Interviewer: The target is bacterial phosphoribosyl-AMP cyclohydrolase, with this sequence: MTTDPIEPKCREQGSEFLPKFDSNGLLSAVVTHAETAEVLMVAFMDREALDATIASGEAHFHSRSRGRLWKKGESSGHVLKVAEIGVDCDQDALVLRCHPQGPTCHTGAASCFYRRLEDGSLHRV

The starting antibody Fv is: VH: EVQLVQSGAEVKKPGSSVKVSCKASGGNSRIGPLSWVRQAPGQGLEWMGVIILLRDSTNYAQKFQGRVTITADESTSTAYMELSSLRSEDTAVYYCARLFDEPWYMDSWGQGTLVTVSS VL: NFMLTQPHSVSESPGKTVTISCTRSSGSITSSDVQWYQQRPGSAPTTVIYEDSNRPSGVPDRFSGSIDSSSNSASLTISGLKTEDEADYYCQSDEIKTDIIVFGGGTKLTVL

In silico complex, binder last:
Amino acid sequence: MTTDPIEPKCREQGSEFLPKFDSNGLLSAVVTHAETAEVLMVAFMDREALDATIASGEAHFHSRSRGRLWKKGESSGHVLKVAEIGVDCDQDALVLRCHPQGPTCHTGAASCFYRRLEDGSLHRV
Amino acid sequence: EVQLVQSGAEVKKPGSSVKVSCKASGGNSRIGPLSWVRQAPGQGLEWMGVIILLRDSTNYAQKFQGRVTITADESTSTAYMELSSLRSEDTAVYYCARLFDEPWYMDSWGQGTLVTVSS
Amino acid sequence: NFMLTQPHSVSESPGKTVTISCTRSSGSITSSDVQWYQQRPGSAPTTVIYEDSNRPSGVPDRFSGSIDSSSNSASLTISGLKTEDEADYYCQSDEIKTDIIVFGGGTKLTVL
């Protein structure tokens, strides 16, 4: 259990980068295409993943299922080169505006959002 | 496409060591997380261990703990598996296999390296 | 750690359907993903199923994977059997958090 000593006004109104991690030590990261704004994937970051992303300029995440750092494209070379990091108002979620170096989804699709829900069923877009 | 190219076949005496290399080439040629798997003649696949360079970690199957060392050289995109104190039952084809970053599965396999241990 | 148990061999005629089982000895089959590999004689393995039921690009849709929680098992099903499907098949899973990988003992598929 962690208590966050930082007052909400400091995060919402100040200029200091004060990312707010949840009780599991995570925050949400939405990846968008830097040129088209298309949402490519959503994943989670802990402090280690965030620091690695900032230091390298390439997106890193925390695997909730495996409990460890992973780098998008480490094996495939299809990395996500970060052009901009947007921070939401209370700093508990990020938007990573990226130049993808290949398909983002493991299925080979450009985006992991390759299906939409229609009439209770999933259909490819 | 990344290809995994392994070093050539070896003949070794009992009690010696062998070091097999696995070079990633083509495509991005990055060494991602990488496992070593062996297969004795007529037998099934047997996992030996994994190296995860991003985390600077290795994990070995208990059977090989103390005899196997898995390393990598990022500058040459090459991984190595060294097995010491060889016995005749270590005669096998040794494969390297790259793990896909997410989902986590073996997406590319080297061609295999036959290691024969005989007196 | 756990074991994955497969039948030693299965056989079936061309055009028919075969199912190869993979039973996990302890812990739930659903606690991690199951992969399936095909190995033809003299060749390295190749992936035919990942994440329980997904096919890599280039794998025919007559290959399918499924999970049965009640029997604590995974299955590889090959329909429309062809003679080129004759191979050894291995299931594989892992222990999440430790990166320990476990292979099944393998199943020789004979197409008669």

Designer: Every structure and every effect on binding here is a computed prediction, with nothing measured.

Interviewer: Numbering sequentially along the binder's heavy (H:) and light (L:) chains, the first substitution is H:R55L. Is that variant worse at binding than the start?

Designer: No, it's predicted to be better. In CDR-H2, H:Arg55 lies against target Arg68, putting like charges together. Leucine keeps that packing and also reaches target Leu69. Relief from repulsion and added nonpolar contact probably both help. This variant becomes the incumbent, the design that subsequent changes build on.

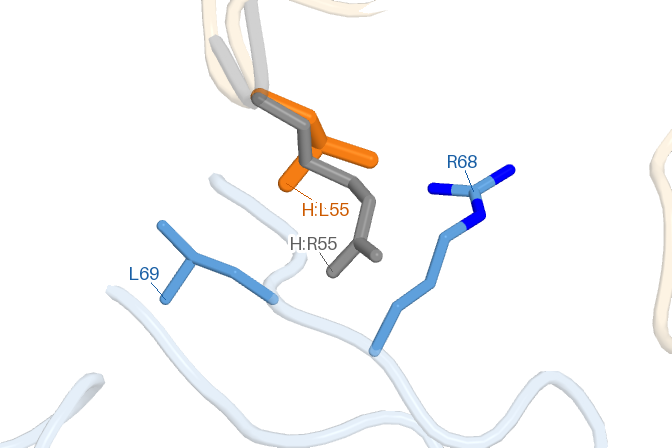
H:R55L beside target Arg68 and Leu69, with the old side chain gray, the new one orange and target residues blue. Only one of the repeated predictions is pictured each time, with dashes for its possible hydrogen bonds; only those that persist from model to model count as bonds in the text.

Interviewer: Should I expect H:N28H to boost binding?

Designer: No, expect about the same binding. H:Asn28, in CDR-H1, hydrogen-bonds to the backbone of target Ser75 and touches Ser76 and Gly77. Histidine retains only the Gly77 contact, which suggests the others contribute little. The incumbent stays.

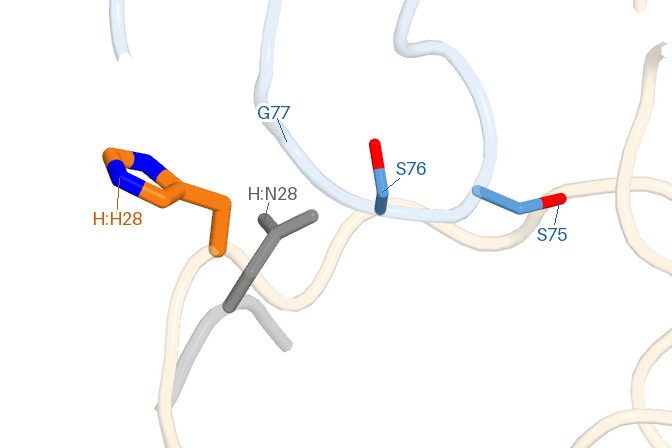
H:N28H with target Ser75, Ser76 and Gly77.

Interviewer: How is the thermodynamic favourability of binding affected by H:G32S with H:I52M?

Designer: It's essentially unaffected in the prediction. In CDR-H1, H:Gly32 only grazes target Glu74 and Ser75, whereas serine hydrogen-bonds to Glu74. In CDR-H2, methionine just brushes target Arg68, as H:Ile52 does. Nearby, H:Arg30 settles against target Ser75 and Gly77, while H:Asn28 leaves Gly77. With no net benefit, neither substitution is kept.

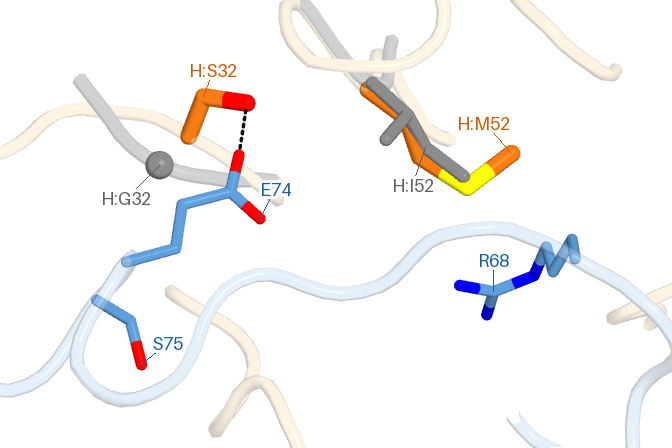
H:G32S and H:I52M with target Arg68, Glu74 and Ser75.

Interviewer: Estimate whether H:M106F with L:I96K improves, impairs or maintains binding.

Designer: The pair is predicted to improve it. Neither H:Met106 nor its replacement, in CDR-H3, touches the target consistently. In CDR-L3, lysine rests against target Ser65 and Arg66 as L:Ile96 does, but loses a backbone hydrogen bond to Arg66. H:Asn28 also loses contact with target Gly77, and H:Asp101 its bond to the backbone of target Glu74. These contacts don't explain the gain, and neither substitution can be credited alone. Both join the incumbent.

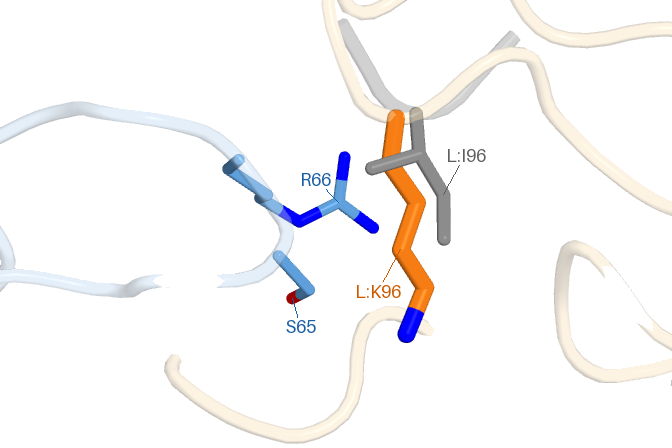
L:I96K with target Ser65 and Arg66.

Interviewer: Does L:D99T represent an improvement in binding?

Designer: No, a predicted regression. L:Asp99, in CDR-L3, forms salt bridges with target Arg66 and Arg68. Neutral threonine hardly reaches Arg68, so the lost charge pairing is the likely cost. Elsewhere, L:Glu51 stops packing against target His106, and H:Asn28 trades its bond to target Ser75 for contact with Gly77. Aspartate stays.

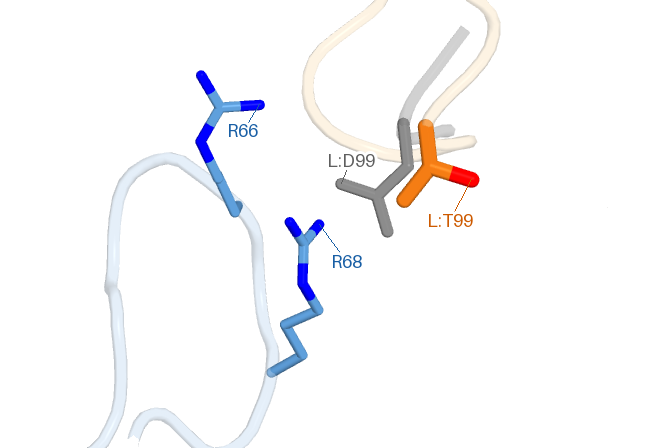
L:D99T with target Arg66 and Arg68.

Interviewer: Is the H:F100Y variant worse at binding than the incumbent?

Designer: No, they're comparable as modelled. H:Phe100, in CDR-H3, sits against target Ser76 and His106, and tyrosine does the same. The added hydroxyl appears to offer nothing, so phenylalanine remains.

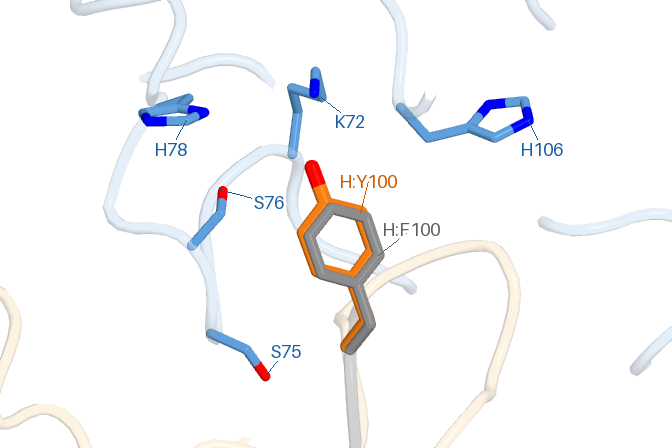
H:F100Y with target residues including Ser76 and His106.

Interviewer: Should I expect a boost from H:P33N?

Designer: No, expect little change. H:Pro33, in CDR-H1, leans on target Glu74. Asparagine hydrogen-bonds to it instead, and its backbone bonds to target Ser75. H:Asp101 regains its bond to the Glu74 backbone, and H:Arg30 no longer sits near the like charge of target Lys71. That all sounds favourable, but lost packing or the cost of taking an amide out of water may offset it. The incumbent holds.

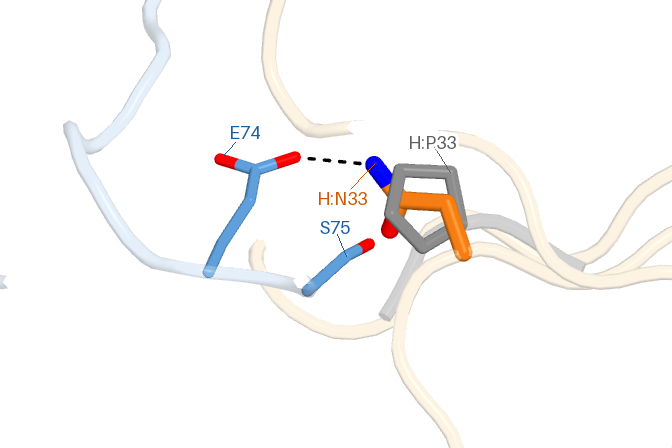
H:P33N with target Glu74 and Ser75.

Interviewer: How does H:W104Q affect the thermodynamic favourability of binding?

Designer: It's computed to go down. H:Trp104, in CDR-H3, lies against target Arg66. Glutamine does too, though H:Asp101 loses its packing with target Glu74. A broad aromatic ring plausibly suits arginine's flat, charged group better than a small amide does. Tryptophan is retained.

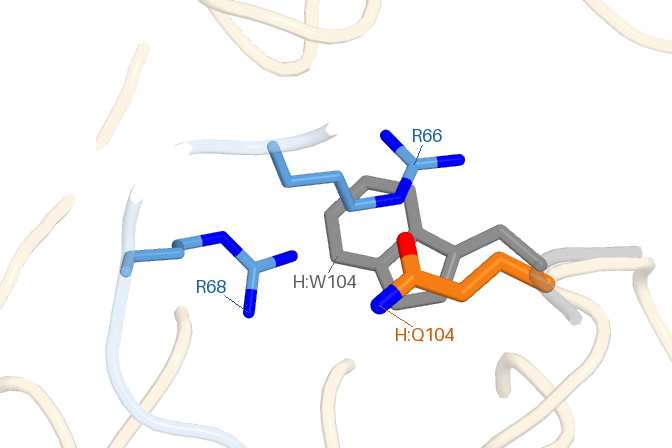
H:W104Q with target Arg66 and Arg68.

Interviewer: Would you estimate that H:L54G improves, impairs or maintains binding?

Designer: It's predicted to impair it severely. From CDR-H2, H:Leu54 nestles against the target's strand residues Leu69, Trp70 and Lys71, plus Glu74. Glycine offers only a backbone hydrogen bond to Glu74. Packing against target Ser75 also passes from H:Arg98 to H:Pro33. Removing the side chain probably leaves a gap and may loosen the loop, so leucine stays.

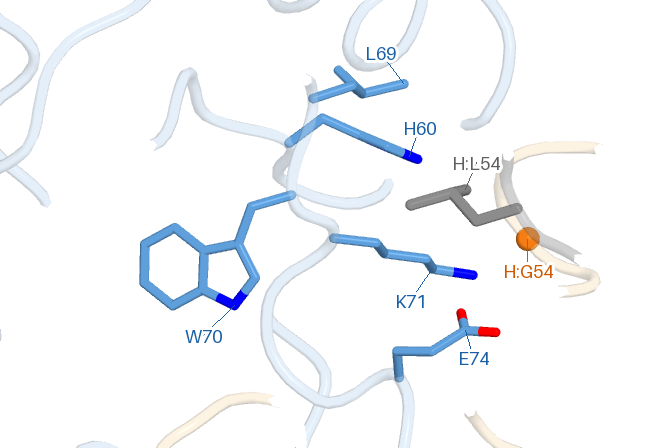
H:L54G with target His60, Leu69, Trp70, Lys71 and Glu74.

Interviewer: Does combining H:N28H with H:R98H represent an improvement?

Designer: No, a large predicted regression. H:Asn28 bonds to the backbone of target Ser75 and Ser76; histidine keeps the Ser75 bond and lies along Ser75 through Gly77. In CDR-H3, histidine touches Ser75 as H:Arg98 does, but loses arginine's hydrogen bond to its backbone. Since H:N28H alone is about neutral on an earlier incumbent, H:R98H is the likelier cause, though this round doesn't isolate it. Neither is kept.

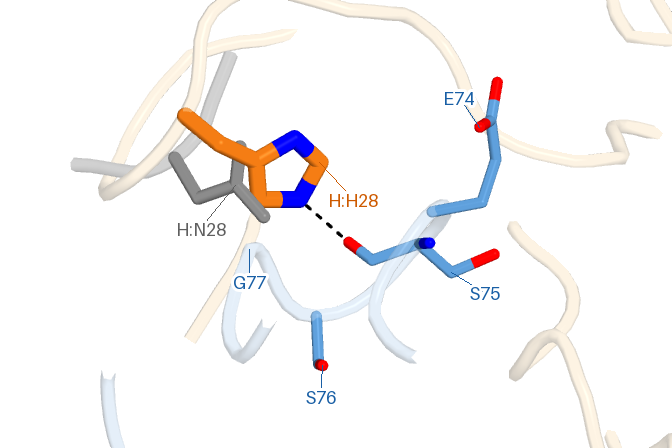
H:N28H with target Glu74, Ser75, Ser76 and Gly77.

Interviewer: Is the H:P33V variant worse at binding than the incumbent?

Designer: No, it's predicted to be better. Valine preserves proline's packing against target Glu74 and adds a backbone hydrogen bond to target Ser75; unlike proline, it has a backbone NH to donate. H:Asp101 also gains contact with target Trp70 and a bond to the Glu74 backbone. Asparagine allows those backbone bonds too, without benefit, so the advantage may lie in combining them with nonpolar packing. Valine enters the incumbent.

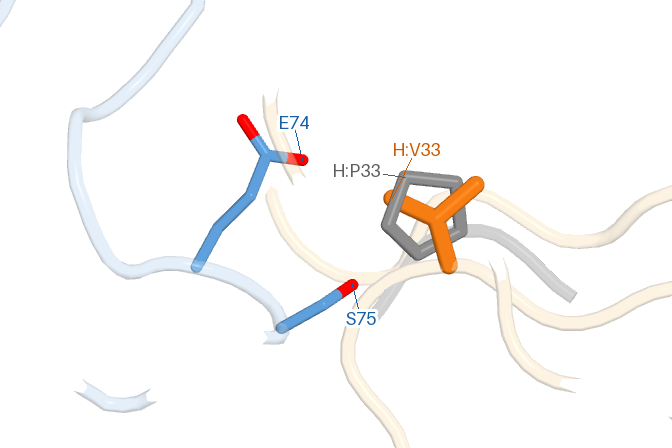
H:P33V with target Glu74 and Ser75.

Interviewer: Should I expect H:N28P to boost binding?

Designer: No, expect no real change. Proline gives up the hydrogen bonds from H:Asn28 to the backbone of target Ser75 and Ser76, and simply rests on Ser76. As with histidine, asparagine's bonds look dispensable. The incumbent is unchanged.

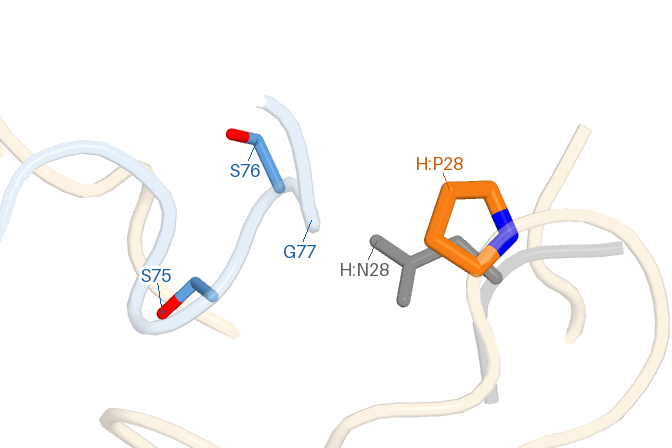
H:N28P with target Ser75, Ser76 and Gly77.

Interviewer: What does L:D99W do to the thermodynamic favourability of binding?

Designer: It goes down in the prediction. Tryptophan hydrogen-bonds to the backbone of target Arg66 and lies against Arg68, which H:Ile52 now also contacts. But the salt bridges from L:Asp99 disappear. With both threonine and tryptophan falling short, negative charge seems to matter more than size. Aspartate remains.

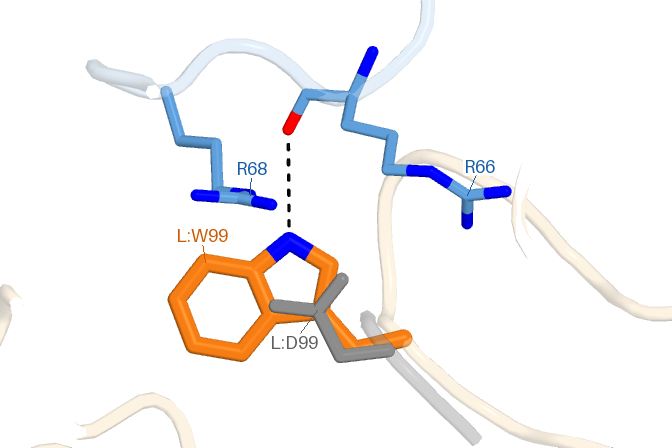
L:D99W with target Arg66 and Arg68.

Interviewer: Estimate whether H:I52W improves, impairs or maintains binding.

Designer: It's expected to impair it greatly. H:Ile52 only skims target Arg68 and Glu74, while tryptophan presses against Arg68. Meanwhile H:Arg30 loses contact with target Ser75, and H:Asp101 with target Trp70, although L:Lys96 escapes the like charge of target Arg66. Flexible methionine is tolerated here alongside H:G32S, so the rigid, bulky ring may be displacing neighbouring loops. Isoleucine stays.

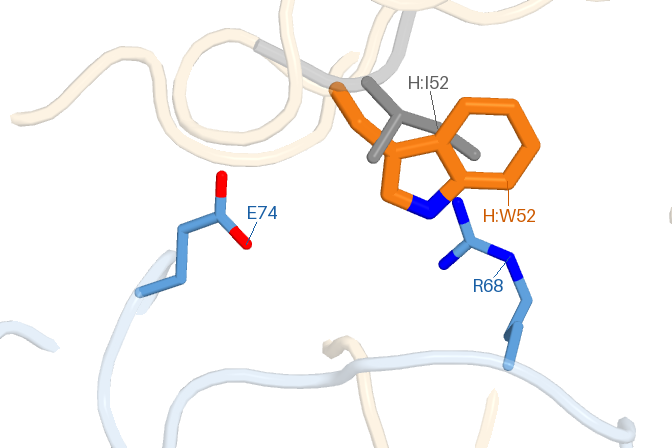
H:I52W with target Arg68 and Glu74.

Interviewer: Which design comes out best overall?

Designer: The one carrying H:P33V, H:R55L, H:M106F and L:I96K. It is predicted to bind far better than the start, with a confidently modelled interface: VH: EVQLVQSGAEVKKPGSSVKVSCKASGGNSRIGVLSWVRQAPGQGLEWMGVIILLLDSTNYAQKFQGRVTITADESTSTAYMELSSLRSEDTAVYYCARLFDEPWYFDSWGQGTLVTVSS VL: NFMLTQPHSVSESPGKTVTISCTRSSGSITSSDVQWYQQRPGSAPTTVIYEDSNRPSGVPDRFSGSIDSSSNSASLTISGLKTEDEADYYCQSDEKKTDIIVFGGGTKLTVL

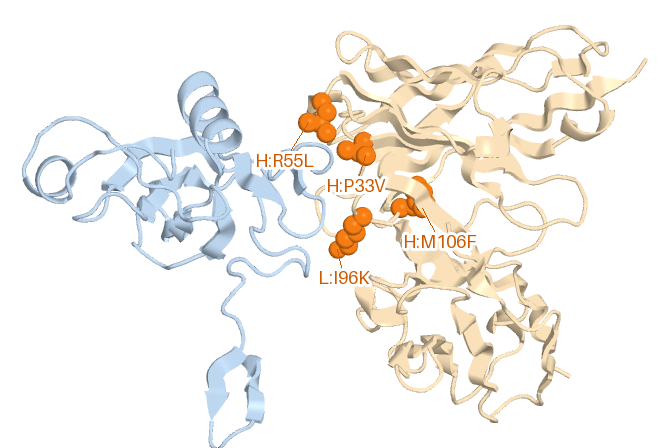
The final complex, with the target pale blue, the binder pale orange and side chains that differ from the start as orange spheres.

Interviewer: What does this target want from a binder?

Designer: Along the target strand from Arg68 to Lys71, the predictions favor nonpolar packing from H:Leu54 and H:Leu55. At target Arg66 and Arg68, they favor the negative charge of L:Asp99, with aromatic H:Trp104 against Arg66. At the target's Glu74 and Ser75 loop, they favor small, nonpolar H:Val33 and probably the hydrogen bond from H:Arg98. H:Asp101 also grips that loop, though no substitution tests it.

There is latitude at H:Asn28, and either phenylalanine or tyrosine serves at H:100. The predictions argue against arginine at H:55, glycine at H:54, a bulky ring at H:52, and giving up the aromatic at H:104 or the acid at L:99.